A binder for this site on the DUF7793 domain-containing protein of Saprospira grandis faces mixed chemistry: a hydrophobic helical surface lies beside small polar residues and a cluster of positive charges. The starting design is a 72-residue minibinder that meets the site with two helices. All structures and outcomes here come from a structural model, so they are plausible predictions that no experiment has checked.

Target sequence: MNLKELGQVGPTIYYLRKDGVIHTVTTDPQAIQLDLMIANFEFIKQLAIERKQALRMLTDFSGSQKMGKAERDFLKSEQMKTYAPYILGTALVTPNFLSRMIGNFVMSVSTNNHNVKLFGQEEQAVHWLLQLPSRIV

Starting binder: MSGSERLATIIKIILLTRVIKFIDKEIKNLKEKLKVAEKKGDEKKVKKIKQIISELKYYKLLAKDELEEALQ

Each step mutates the parent, meaning the best design so far, and is compared with it. Mutations are always in the binder.

What do E55A and E66L do in helix 2? Binder E55 hydrogen-bonds to target T94 and S99, while E66 pairs with target K76 and bonds to the T111 backbone.

Result: Computed binding goes down sharply. A55 hardly reaches the target, and L66 rests on target V109 and S110. Losing both sets of polar bonds is the likely cause, though their shares cannot be separated.

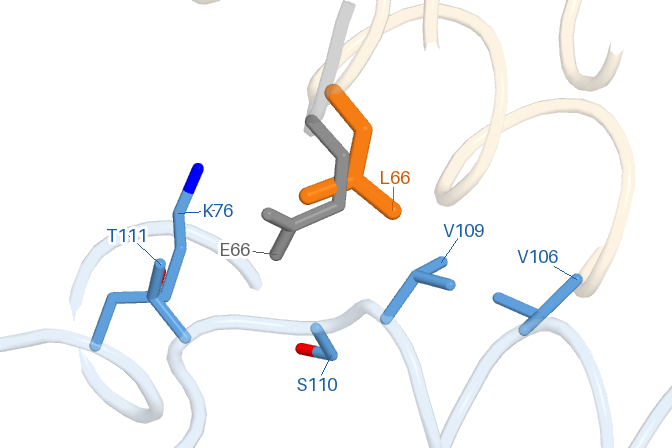
E66L near target K76, S110 and T111, with the old side chain gray, the new one orange and target residues blue. Here and below, any dashes link polar atoms that lie close in one sampled model; the text counts only contacts that most of the models share.

What about E55I alone? It replaces the glutamate that lies against target F61 and bonds to T94 and S99.

Result: The mutation is predicted to weaken binding. I55 touches target F61 and G63, but its side chain cannot hydrogen-bond, suggesting that hydrophobic contact is a poor substitute here.

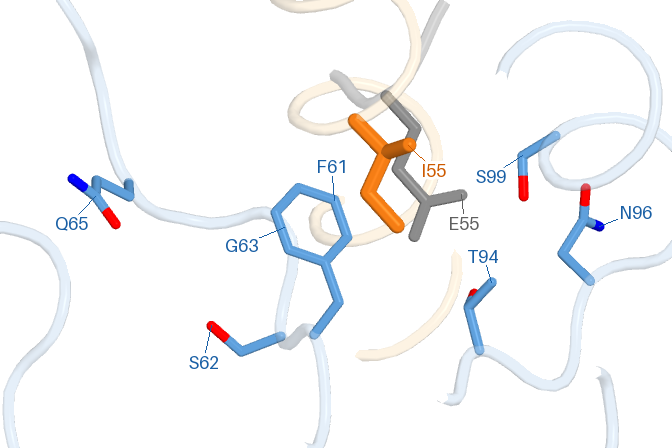
E55I beside target F61, G63, T94 and S99.

How do L56K and L61F fare? In helix 2, L56 grazes target I102 and L61 leans on target R72.

Result: This variant is far less likely to bind, by the model, and cannot be placed reliably. A charge near the hydrophobic surface or a bulky ring could be responsible, but there are no contacts to judge by.

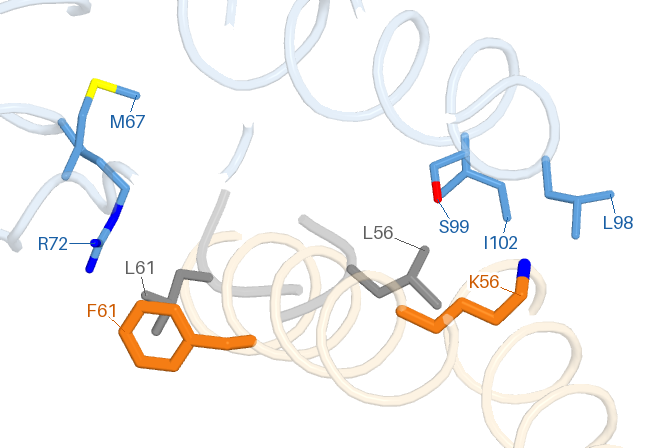
L56K and L61F with target M67, R72, L98 and I102.

What follows from L61A and L62I? Both binder leucines touch target R72, and L62 also meets target V106.

Result: Computed binding goes up, and both mutations enter the parent. A61 still touches target R72, while I62 lies against target V106 and M107. The branched isoleucine may suit that hydrophobic patch, although either mutation could supply the gain.

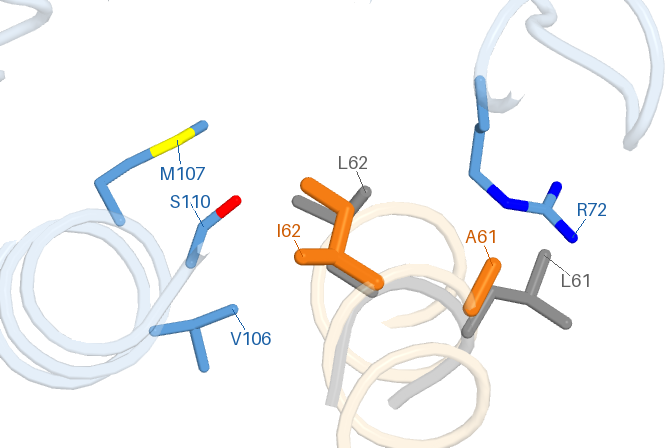
L61A and L62I with target R72, V106 and M107.

Does K12L matter? In the parent, this helix 1 lysine only brushes target V109 and T111.

Result: Computed binding is about level, so the parent stays. L12 settles against target V109, a contact apparently too peripheral to count for much.

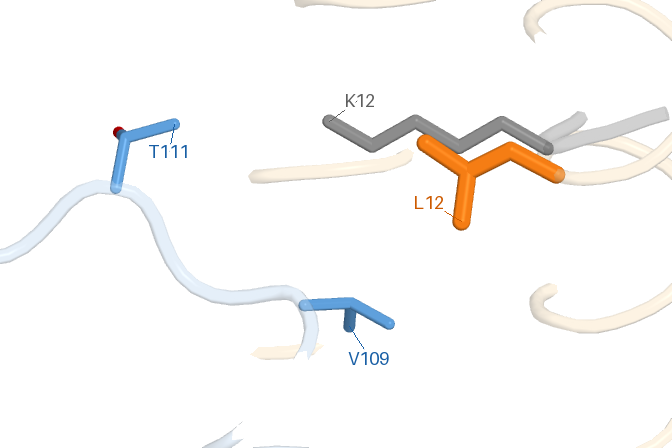
K12L near target V109 and T111.

What happens with E55M and E66D? Binder E55 bonds to target T94 and S99, and E66 to target K76 and T111.

Result: The pair is predicted to weaken binding greatly. M55 touches target F61 and Q65 without the old hydrogen bonds. The shorter D66 keeps the salt bridge to target K76 but bonds to S110 in place of T111. Polarity at the first position, reach at the second, or both may matter.

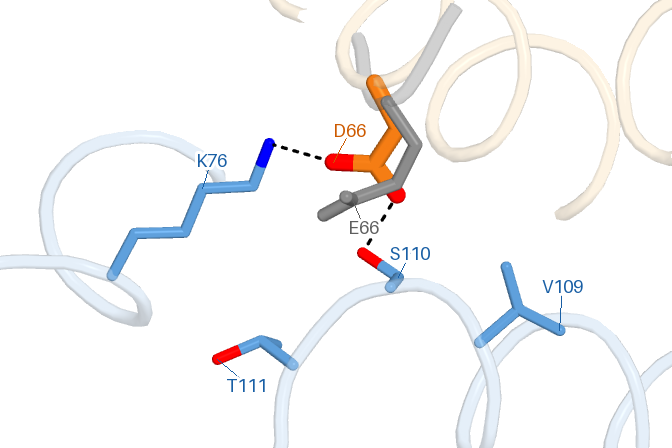
E66D with target K76, S110 and T111.

What does removing a hydroxyl with Y59F do? This helix 2 tyrosine hydrogen-bonds to target S99 and sits among target F61, I102, G103, V106 and L118.

Result: The design is more likely to bind, by the model, and becomes the parent. F59 leaves target S99 and I102 and gains M107, while binder E55 adds a bond to target N96. This largely nonpolar pocket probably accommodates a plain ring better, even at the cost of hydrogen bonds.

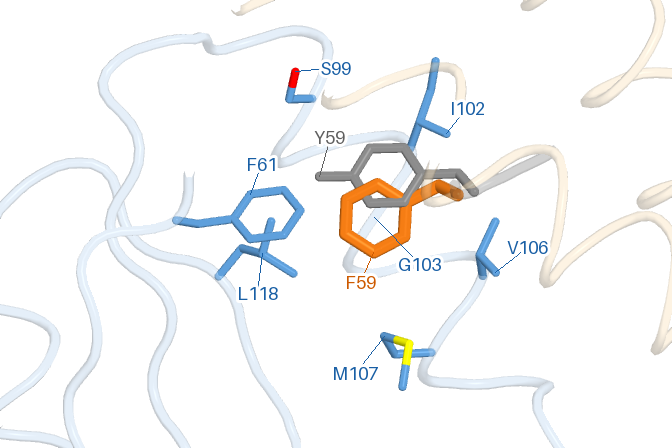
Y59F among target F61, S99, V106, M107 and L118.

How does helix 2 respond to D65R and E66P? Binder D65 forms a salt bridge with target R72, and E66 bonds to target S110 and T111.

Result: Computed binding drops a long way. R65 shifts to target L75 and K76, and P66 scarcely meets target S110. Arginine brings positive charge to a positive patch, while proline removes hydrogen bonds and may distort the helix; either could hurt.

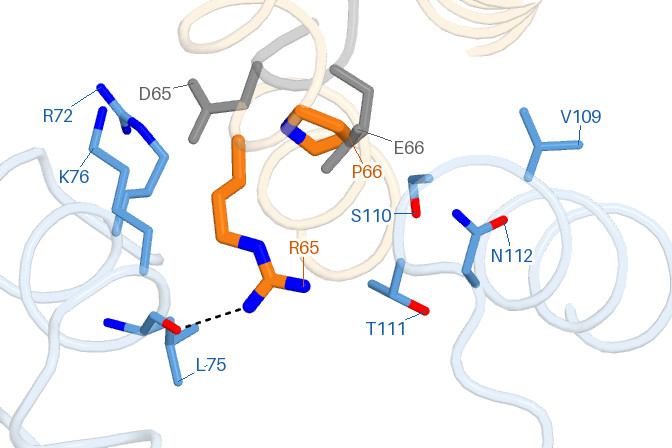
D65R and E66P with target R72, L75, K76 and S110.

What comes of I23K and E69N? I23 in helix 1 contacts target I102, while E69 in helix 2 pairs with target K76 and bonds to T111.

Result: The model finds binding much less likely and gives no dependable arrangement. Burying a lysine and giving up a salt bridge are plausible costs, though neither is tested alone.

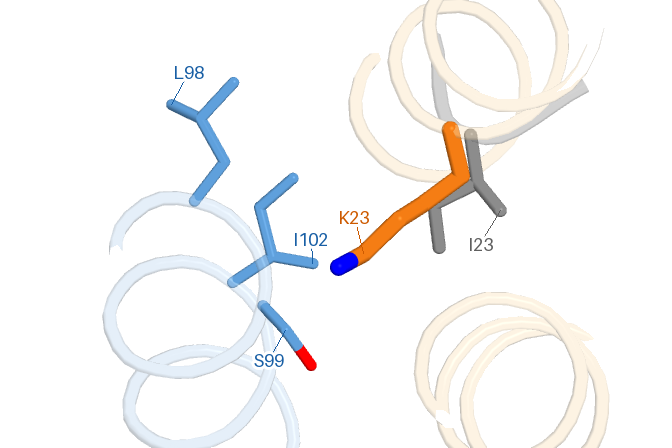
I23K near target L98, S99 and I102.

And E55K with A63R? Binder E55 now bonds to target T94, N96 and S99, and A63 sits against target V106.

Result: A large weakening of binding is predicted, with no trustworthy placement on the target. Lysine presumably cannot stand in for a hydrogen-bond acceptor, and arginine may crowd the space that alanine fills.

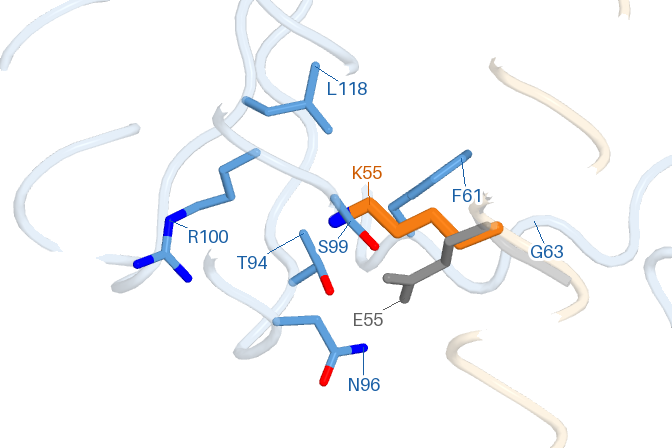
E55K, laid onto the parent's pose, with target T94, N96 and S99.

What if I23L accompanies the reversal F59Y? Binder I23 touches target I102, and F59 occupies the pocket lined by target F61, M107 and L118.

Result: Computed binding falls steeply. L23 keeps the contact with target I102, while Y59 regains its bonds to target S99 but leaves V106, M107 and L118. That fits a preference for phenylalanine, although I23L may add to the loss.

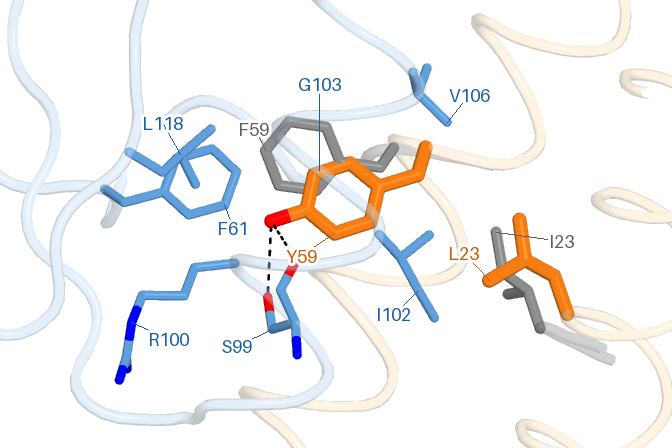
I23L and F59Y with target F61, S99, I102 and L118.

Where do E55N and F59I lead? They replace the glutamate bonded to target T94, N96 and S99 and the ring that reaches target F61, M107 and L118.

Result: By the model, binding becomes far less likely. N55 bonds instead to target S64 and the F61 backbone, and I59 loses target F61, M107 and L118. Both side chains may be too short for their predecessors' roles.

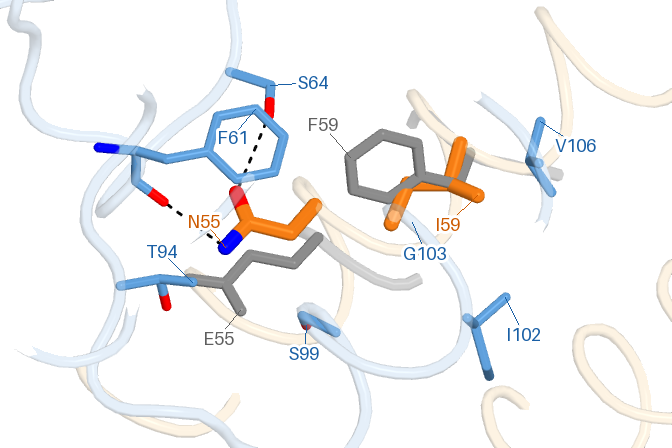
E55N and F59I with target F61, S64, T94 and V106.

What is the effect of L15K and Y58F? L15 in helix 1 rests on target F105, and Y58 in helix 2 on target F61, G63 and M67.

Result: Together they are predicted to strengthen binding, and both are carried forward. K15 lies along target F105 and V109, F58 retains target F61 and M67, and helix 1 gains contacts with target M101, V106 and V109. Lysine's hydrocarbon stem can cover a nonpolar surface, and the ring may not need its hydroxyl, but neither mutation is isolated.

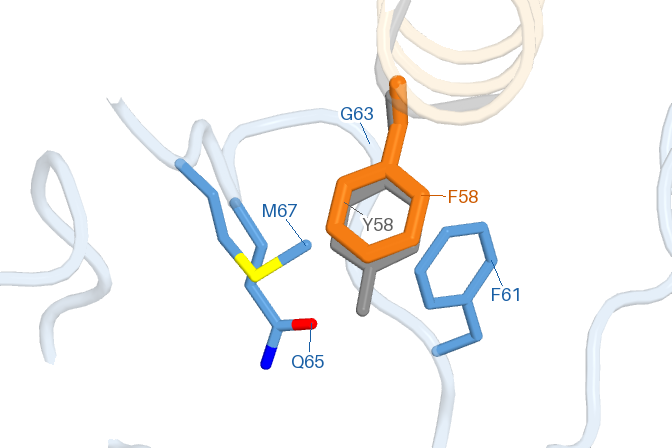
Y58F beside target F61, G63 and M67.

How do I62L and E66R compare with this parent? Binder I62 touches target V106, and E66 engages target K76, S110 and T111.

Result: Computed binding goes down. L62 makes only glancing contacts, and R66 bonds to target S110 but sits near the positive K76. Looser packing and charge repulsion are both reasonable explanations.

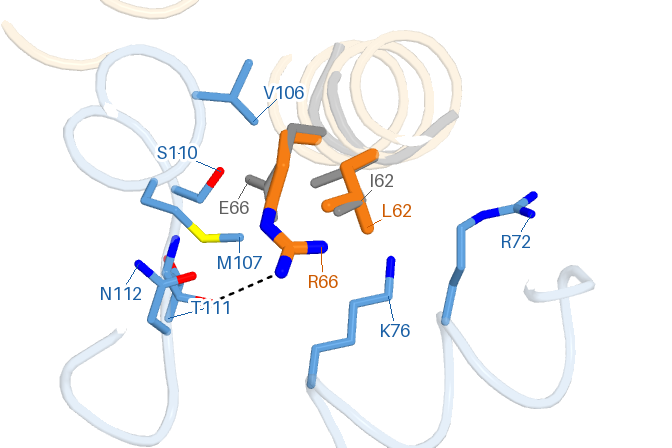
I62L and E66R with target K76, V106, M107 and S110.

What does S54R change? This helix 2 serine hydrogen-bonds to the backbone of target G63.

Result: Predicted binding is essentially unchanged, and the parent keeps serine. R54 lies against target G63 and S64, perhaps offsetting the lost bond.

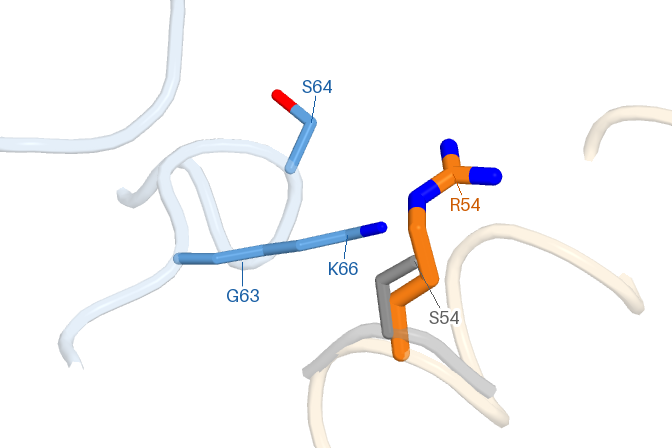
S54R near target G63, S64 and K66.

What about two valines, E55V and E69V? Binder E55 bonds to target T94, N96 and S99, and E69 pairs with target K76.

Result: The variant is less likely to bind, by the model. V55 touches target F61, S62 and S99 without hydrogen bonds, and V69 finds no lasting partner. The missing carboxylate interactions probably account for the decline.

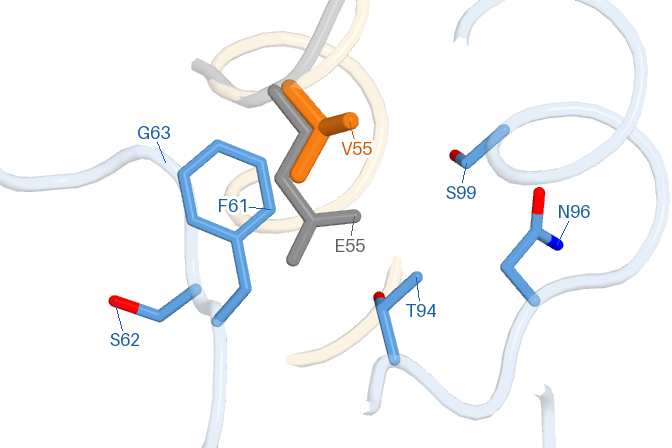
E55V with target F61, T94, N96 and S99.

How does helix 1 take K12V and L16H? Binder K12 skims target V109 and T111, while L16 rests against target V109.

Result: Computed binding goes down substantially. V12 has no consistent contact, and H16 still meets target V109. These contacts hardly explain so large a loss; since K12L is tolerated, a polar histidine on a hydrophobic surface is the likelier suspect.

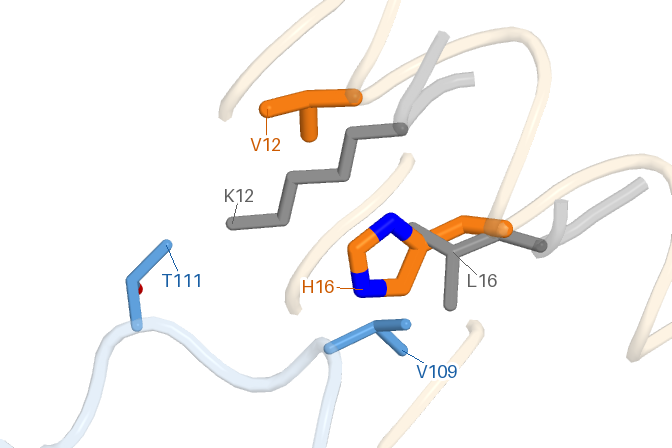
K12V and L16H near target V109 and T111.

Which design comes out best? It carries L15K, Y58F, Y59F, L61A and L62I. Its interface is confidently modelled, and its computed binding is far above that of the start.

Final binder: MSGSERLATIIKIIKLTRVIKFIDKEIKNLKEKLKVAEKKGDEKKVKKIKQIISELKFFKAIAKDELEEALQ

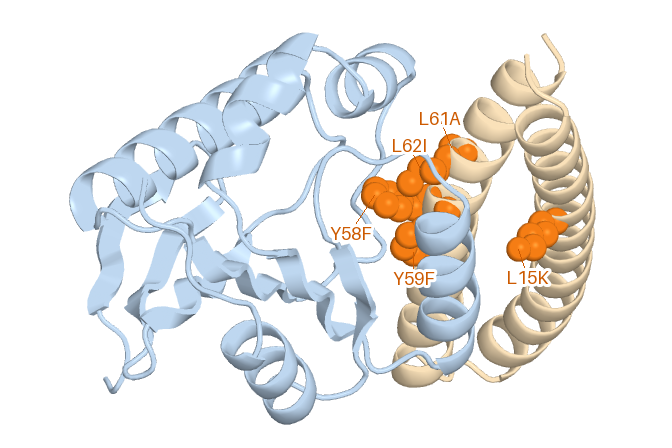
The whole final complex, with the target pale blue, the binder pale orange and side chains that differ from the start as orange spheres.

What does this target want from a binder? The predictions favor a hydrophobic center with polar anchors on either side. Binder F59 fills the pocket formed by target F61, G103, V106, M107 and L118, flanked by binder F58, I62 and the small A61 and A63. Binder L16, V19, F22, I23 and L56 cover the target's hydrophobic helix. On one side, glutamate at binder position 55 bonds to target T94, N96 and S99. On the other, acidic D65, E66 and E69 face target K69, R72 and K76. Binder positions 12 and 54 each tolerate the single mutation tried.

The predictions argue against replacing binder E55 or putting a hydroxyl on the ring at position 59. On the less certain evidence of paired mutations, they also discourage positive charge at positions 23, 56, 63, 65 and 66, histidine at 16, and proline or other substitutes for E66.